Researcher: The target is a DnaA N-terminal domain-containing protein from Heyndrickxia.

Target sequence: MTHSKKIHTEKVGLWEEVLDELKLSLEPNAIKTWFSKATIDRLSENEMLVCAVNEFSADWIRKHFQADLEKAVCKVLDQKVRIHISVQSSK

Starting minibinder sequence: MSKEEILMIMIKELYKILEEKIGGKDEDLMEIANITMEQAEEKKSEASLKENIKILEDLLEHVEKNQ

Folding the sequences together gives this model.
């Protein structure tokens, strides 16, 4: 393993890369429904938080897309990253 | 009536109930229903419509549990 992956875009750019990777396997409307408004927070080198707009979306993502999301993130970052699904702060 | 037409009728009924229960009270929940309806109008295969029904049914259960 090399350390040539030191340069990653800011978390907004990272999420865009993850979405592009998800589009390779998921339907466009699945991306639109579940992921387009989600945000991320990189907690550590190997832990990432994905924040859905509401608890319904978070629960759906946990049940149906956890593995796809982990694969996509792993592909983009070239490392294994555990994904935690949570909910954004409401207004 | 085809299976797809029956599934579409079910989707429209679920959407109507969800609109009545959510309406403007939760824009993000209602957006899920709206996108799901858009997908149902665009892709009418049995598999796709069944997935849309599952989404709407789970959403309705969520709304009823939290009412």
């Amino acid at each position: 393993m090399t350390h040539s992956k030191k340069i990653h875009t800011e978390k907004v750019g990272l999420w865009e890369e993850v979405l592009d990777e998800l589009k390779l396997s998921l339907e466009p409307n699945a991306i639109k429904t579940w992921f387009s408004k989600a945000t991320i927070d990189r907690l550590s080198e190997n832990e990432m938080l994905v924040c859905a707009v509401n608890e319904f979306s978070a629960d759906w993502i946990r049940k149906h897309f956890q593995a796809d999301l982990e694969k996509a993130v792993c592909k983009v970052l070239d490392q294994k990253v555990r994904i935690h699904i949570s909910v954004q702060s409401s207004k | 009536m085809s299976k797809e037409e029956i599934l579409m009728i079910m989707i429209k009924e679920l959407y109507k109930i969800l609109e009545e229960k959510i309406g403007g009270k939760d824009e993000d929940l209602m957006e899920i229903a709206n996108i799901t309806m858009e997908q149902a109008e665009e892709k009418k295969s049995e598999a796709s419509l069944k997935e849309n029904i599952k989404i709407l049914e789970d959403l309705l259960e969520h709304v009823e549990k939290n009412q």

Modeller: Every structure and binding effect discussed here is a computed prediction, not a measurement.

Researcher: With proline in place of the binder's Glu38, would you call the mutant a stronger or weaker binder?

Modeller: Weaker, by prediction, so the starting design remains the reference, the running best on which each mutant is built. Glu38, in helix 2, loses its salt bridge to target Lys32, and binder Gln39 and Lys43 lose target Asn29 and Glu27, respectively. Proline may distort this stretch of helix.

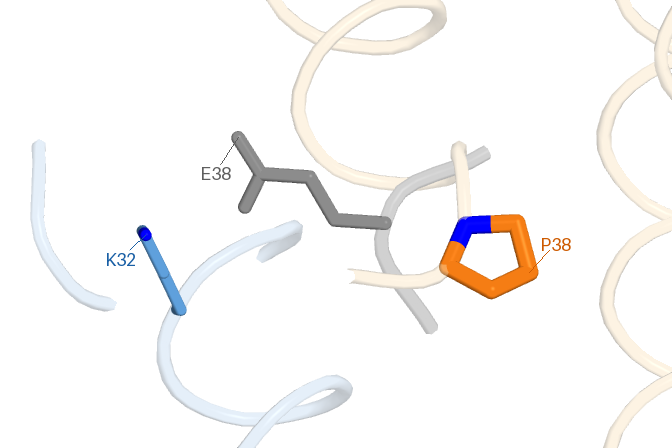
Proline in place of Glu38 near target Lys32, with the old side chain gray, the new one orange and target residues blue. These views use one predicted model apiece and draw its polar contacts as dashes; only those that persist from model to model count as bonds in the text.

Researcher: Would I regret ordering asparagine in place of Lys43 with serine in place of Asp58?

Modeller: Not really; predicted binding is about the same, and neither is kept. Loop position 43 gives up its salt bridge to target Glu27, while serine in helix 3 rests against target Phe56 and Trp60, as aspartate does.

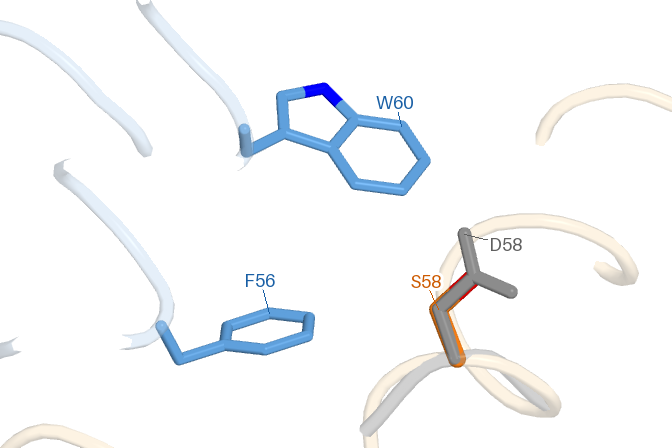
Serine in place of Asp58, with target Phe56 and Trp60.

Researcher: With leucine in place of Glu31 and alanine in place of Leu59, does the binder hold on any differently?

Modeller: Yes, its predicted hold is far worse, so the reference stands. There, Glu31 in helix 2 only grazes target Lys37, while Leu59 in helix 3 lies against target Phe56. The mutant cannot be placed reliably on the target. Less hydrophobic cover for Phe56 is a plausible cause, but neither replacement is isolated.

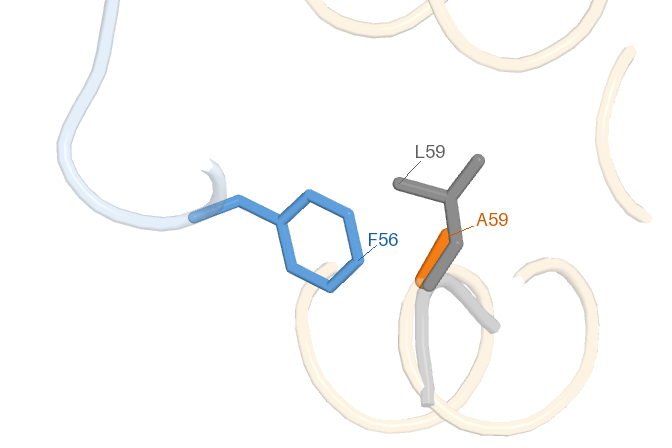
Alanine in place of Leu59, with target Phe56.

Researcher: Is leucine in place of Asp58 deleterious to binding?

Modeller: Yes, severely so in the prediction, and it is dropped. Aspartate sits against target Phe56 and Trp60, whereas leucine yields no trustworthy bound structure. A hydrophobic side chain would seem to suit those rings, so the contacts leave this unexplained.

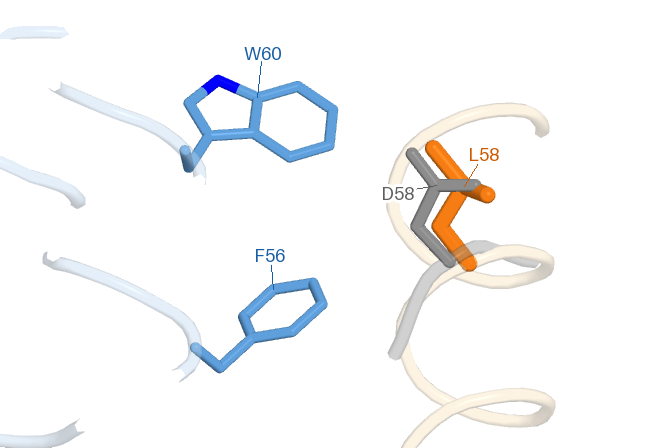
Leucine in place of Asp58, with target Phe56 and Trp60.

Researcher: With histidine in place of Gln39, how well does the binder bind?

Modeller: Better, as modelled, and this becomes the reference. Glutamine in helix 2 leans on target Asn29; histidine keeps that contact and adds a hydrogen bond to it. The more rigid ring may present a polar atom where the target's amide can use it.

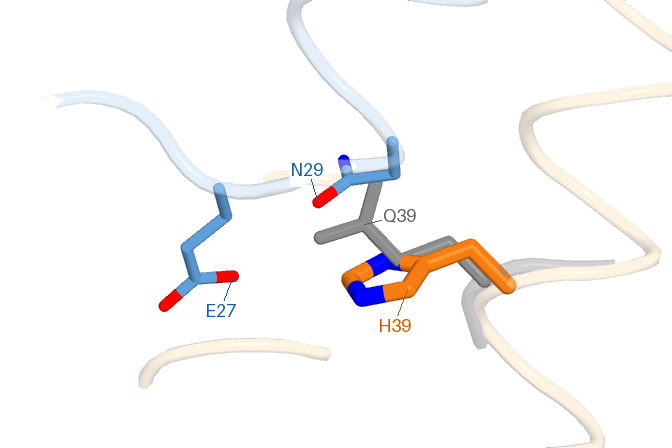
Histidine in place of Gln39, with target Glu27 and Asn29.

Researcher: Should I expect tryptophan in place of Glu38, plus proline in place of Asp58, to leave binding intact or change it?

Modeller: Expect it to stay intact; the pair is not adopted. Tryptophan forfeits the salt bridge to target Lys32 and finds no steady partner, while proline still meets target Phe56 and Trp60. Binder Lys43 also loses target Glu27, and binder Lys54 loses target Trp60. Opposing effects could be cancelling.

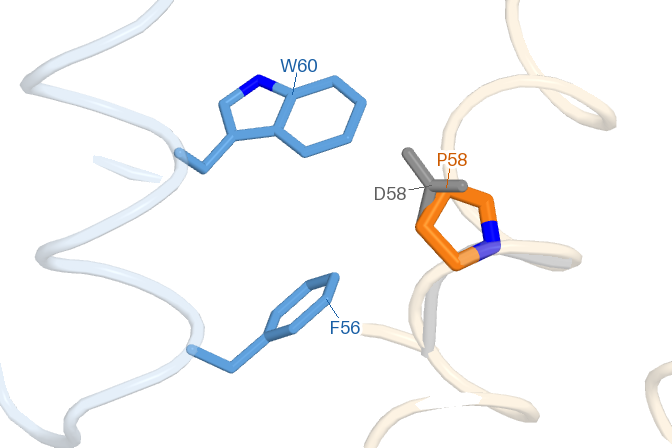
Proline in place of Asp58, with target Phe56 and Trp60.

Researcher: Does phenylalanine in place of Asp28 make a stronger or weaker binder?

Modeller: A far weaker one, by prediction, so aspartate stays. From helix 2, it pairs with target Lys37 and nestles against target Val53. The mutant has no dependable docked arrangement, perhaps because a bulky ring does not fit there.

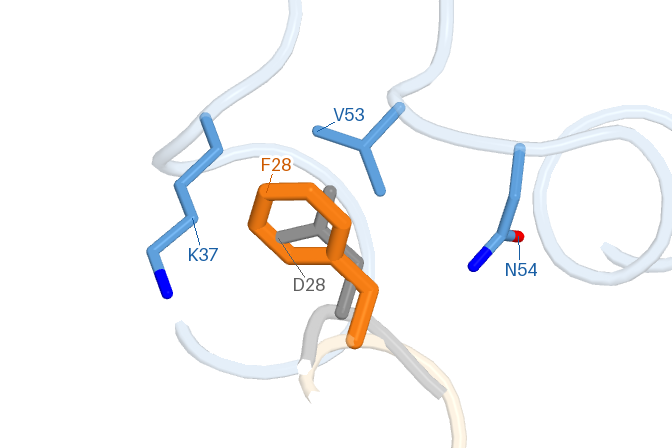
Phenylalanine in place of Asp28, with target Lys37, Val53 and Asn54.

Researcher: Would I regret ordering proline in place of Asp58 on its own?

Modeller: No, it improves predicted binding and joins His39 in the reference. Proline keeps contact with target Phe56, although both position 58 and binder Lys54 lose target Trp60, so the contacts do not explain the gain. The result does suggest that tryptophan at 38 offsets proline's benefit in the earlier pair.

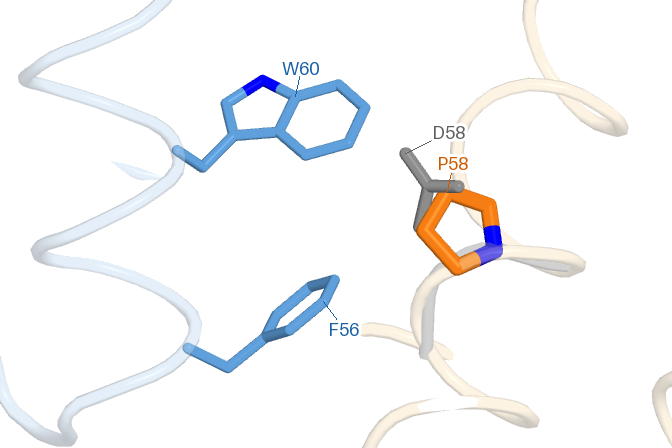
Proline in place of Asp58, with target Phe56 and Trp60.

Researcher: If we swap in asparagine in place of Gly23, does the binder hold on differently?

Modeller: Yes, it is predicted to hold less well, and glycine stays. Neither residue at this loop position touches the target consistently. Glycine allows unusual backbone angles, so my inference is that the turn into helix 2 benefits from that freedom.

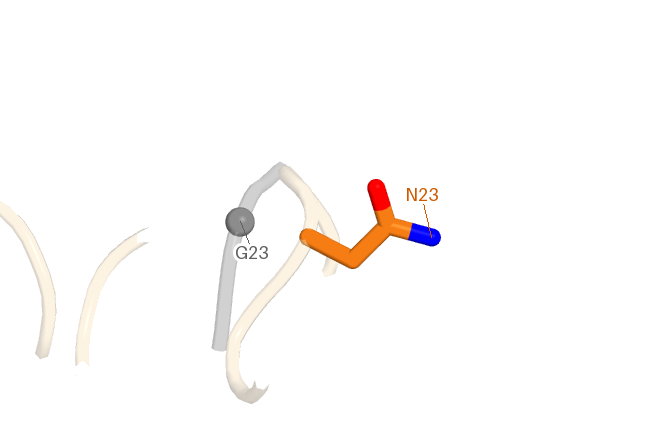
Asparagine in place of Gly23, with no target residue near enough to draw.

Researcher: Is alanine in place of Glu5, together with asparagine in place of Ile35, deleterious?

Modeller: No, the pair is computed to be advantageous, and both enter the reference. Position 5, in helix 1, has no lasting target contact either way. In helix 2, isoleucine rests on target Lys32 and Thr33; asparagine still meets Lys32 and hydrogen-bonds to Thr33. Binder His39 gains a hydrogen bond to target Glu27, while binder Leu29 eases away from target Phe56. An amide plausibly suits this polar patch, but the credit belongs to the pair.

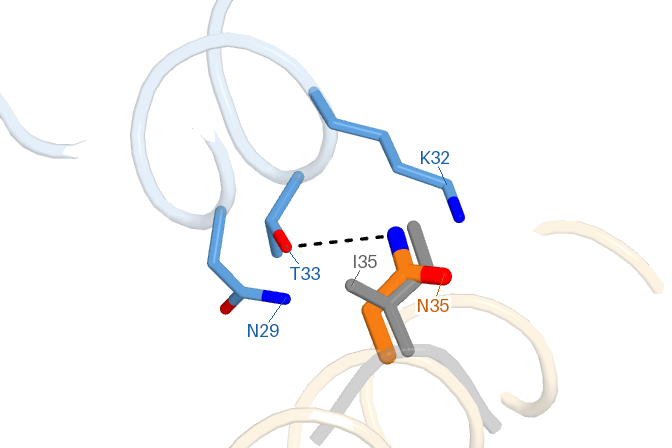
Asparagine in place of Ile35, with target Asn29, Lys32 and Thr33.

Researcher: With asparagine in place of Asp28, how well does it bind?

Modeller: About as well as before, by prediction, so Asp28 remains. The salt bridge to target Lys37 disappears, but contact with target Val53 survives. Size may matter more than charge here.

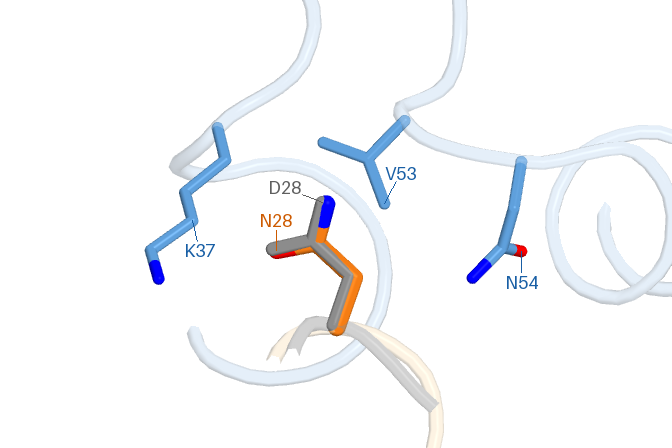
Asparagine in place of Asp28, with target Lys37, Val53 and Asn54.

Researcher: Should aspartate in place of Glu31 and valine in place of Glu38 leave binding intact, or change it?

Modeller: They are expected to leave it intact, and neither is carried forward. The shorter acid at 31 preserves the salt bridge that Glu31 now makes with target Lys37. Valine loses the bridge to target Lys32, suggesting that proline's penalty at 38 involves more than lost charge.

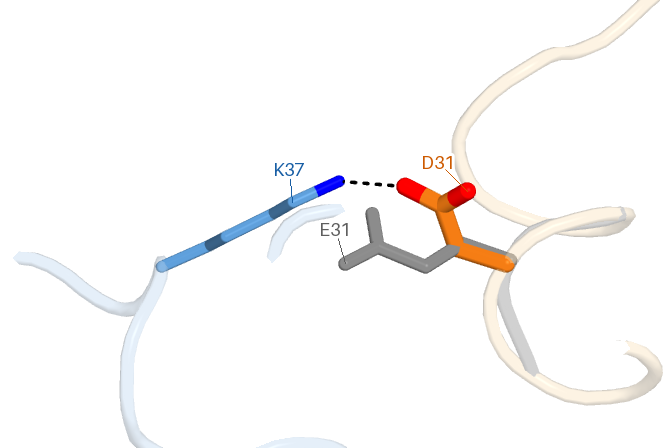
Aspartate in place of Glu31, with target Lys37.

Researcher: Would you call the binder stronger or weaker with tryptophan in place of His62?

Modeller: Neither; modelled binding is comparable, and histidine stays. Both rings lie against target Phe56 from helix 3, and the larger one apparently adds nothing useful.

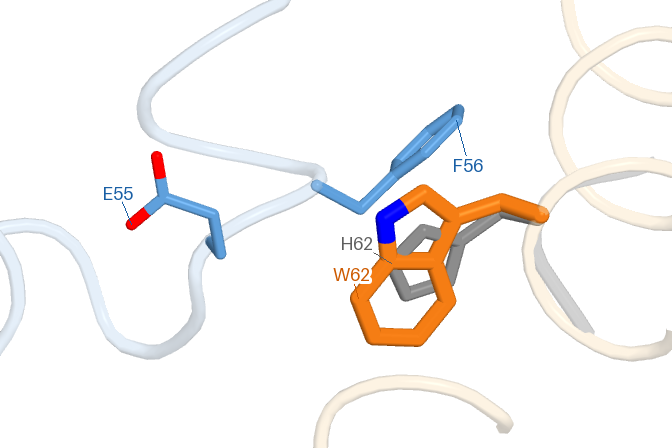
Tryptophan in place of His62, with target Glu55 and Phe56.

Researcher: Is aspartate in place of His39 something I'd regret ordering?

Modeller: Not really; predicted binding is similar, and the reference is unchanged. Aspartate still touches target Asn29, but trades the hydrogen bond to target Glu27 for a negative charge beside that acid. Binder Leu29 regains target Phe56, which might offset the repulsion.

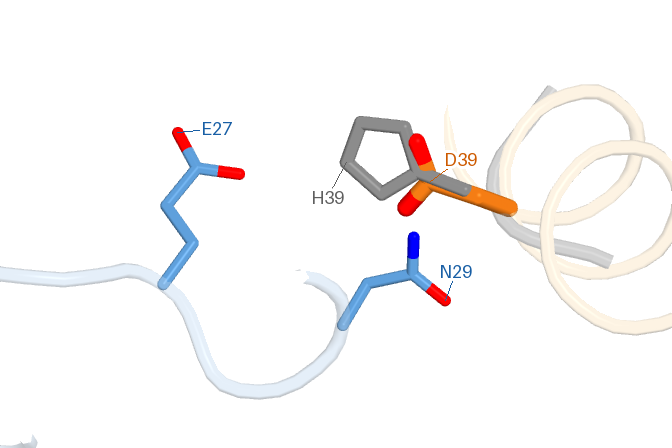
Aspartate in place of His39, with target Glu27 and Asn29.

Researcher: With asparagine in place of Leu29 and valine in place of Ile55, does the hold change?

Modeller: Not really, as computed, so neither is kept. Leu29 in helix 2 only brushes target Asn54 and Phe56, whereas asparagine hydrogen-bonds to Asn54. Valine in helix 3, smaller but still hydrophobic, retains contact with target Trp34 and Trp60. Binder Asp28 loses its bridge to target Lys37, so gains and losses may balance.

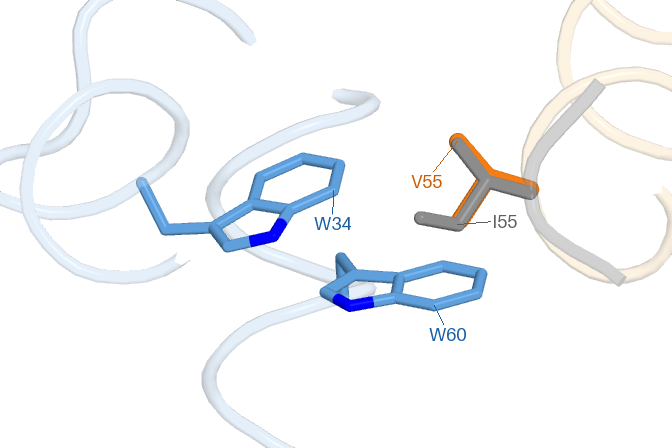
Valine in place of Ile55, with target Trp34 and Trp60.

Researcher: Is arginine in place of Glu31 deleterious?

Modeller: No, it is neutral in the prediction, and Glu31 stays. Arginine lies against target Lys37 despite their like charges, and the bridges to that lysine from binder positions 31 and 28 both vanish. Those bridges may contribute little, though the contacts do not fully explain such tolerance.

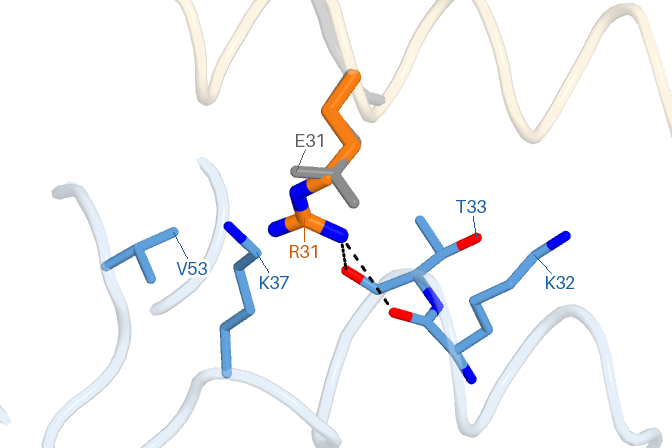
Arginine in place of Glu31, with target Lys32, Thr33, Lys37 and Val53.

Researcher: How well does it bind with lysine in place of Leu29?

Modeller: Less well, as modelled, so leucine stays. Leucine skims target Asn54 and Phe56; lysine keeps only a faint touch on Asn54. That small change explains little, but since neutral asparagine is tolerated in a pair, lysine's charge or length may be the trouble.

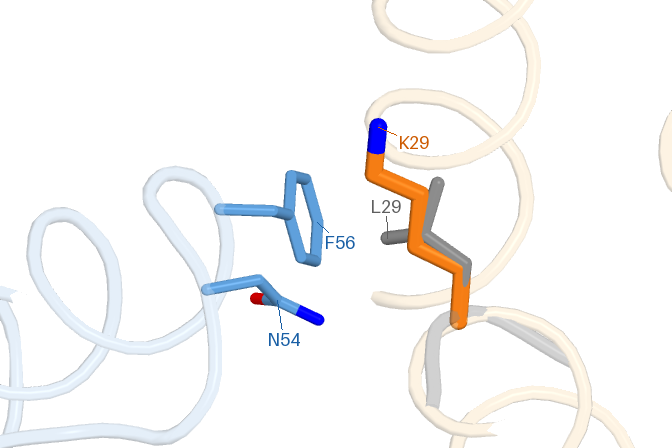
Lysine in place of Leu29, with target Asn54 and Phe56.

Researcher: Should I expect serine in place of Asp28 to preserve binding or change it?

Modeller: Expect it to be preserved, with the reference unchanged. Serine keeps target Val53 and exchanges the bridge to target Lys37 for a hydrogen bond to target Asn54. Alongside asparagine and phenylalanine, this points to a preference for small polar side chains.

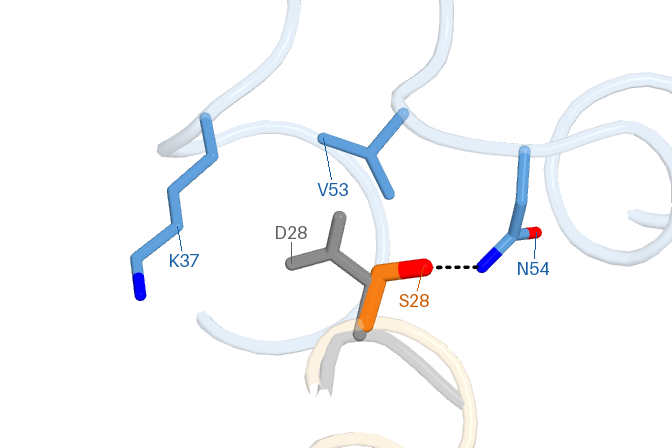
Serine in place of Asp28, with target Lys37, Val53 and Asn54.

Researcher: Does asparagine in place of Pro58 give a stronger or weaker binder?

Modeller: Neither, by prediction, and proline stays. Asparagine keeps target Phe56 and adds target Trp60. Binder Leu29, Asn35 and Lys54 also settle against target Phe56, Thr33 and Trp60, respectively. Extra contacts evidently need not improve a design.

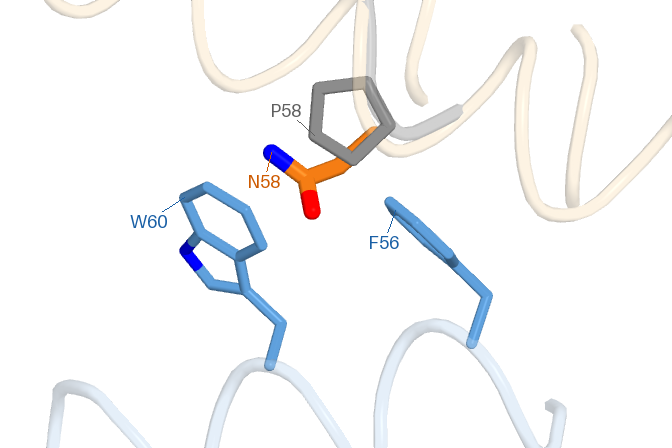
Asparagine in place of Pro58, with target Phe56 and Trp60.

Researcher: Which design is best overall?

Modeller: The one with alanine in place of Glu5, asparagine in place of Ile35, histidine in place of Gln39 and proline in place of Asp58. It is predicted to bind far better than the start, with a confidently modelled interface.

Final sequence: MSKEAILMIMIKELYKILEEKIGGKDEDLMEIANNTMEHAEEKKSEASLKENIKILEPLLEHVEKNQ

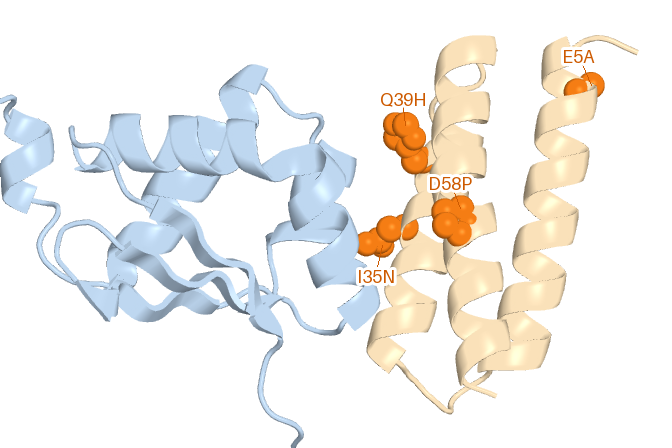
The whole final complex, with the target pale blue, the binder pale orange and side chains that differ from the start as orange spheres.

Researcher: What does this target want from a binder?

Modeller: The predictions favor hydrophobic cover for its aromatic patch. Binder Ile32 meets target Thr33, Trp34 and Phe56; binder Ile55 meets target Trp34 and Trp60; and binder Pro58, Leu59 and His62 gather around target Phe56. At 58, proline beats aspartate and asparagine does about as well as proline, while either histidine or tryptophan serves at 62.

Along helix 2, they favor polar partners: a small one at 28 beside target Val53, histidine over glutamine at 39 beside target Glu27 and Asn29, and asparagine at 35 facing target Thr33, though that gain is seen only together with Ala5. Aspartate is also tolerated at 39. The salt bridges from binder positions 28, 31, 38 and 43 appear negotiable, since each can be lost without a net predicted cost.

The predictions disfavor phenylalanine at 28, lysine at 29, proline at 38, leucine at 58, asparagine in place of the loop's Gly23, and leucine at 31 combined with alanine at 59.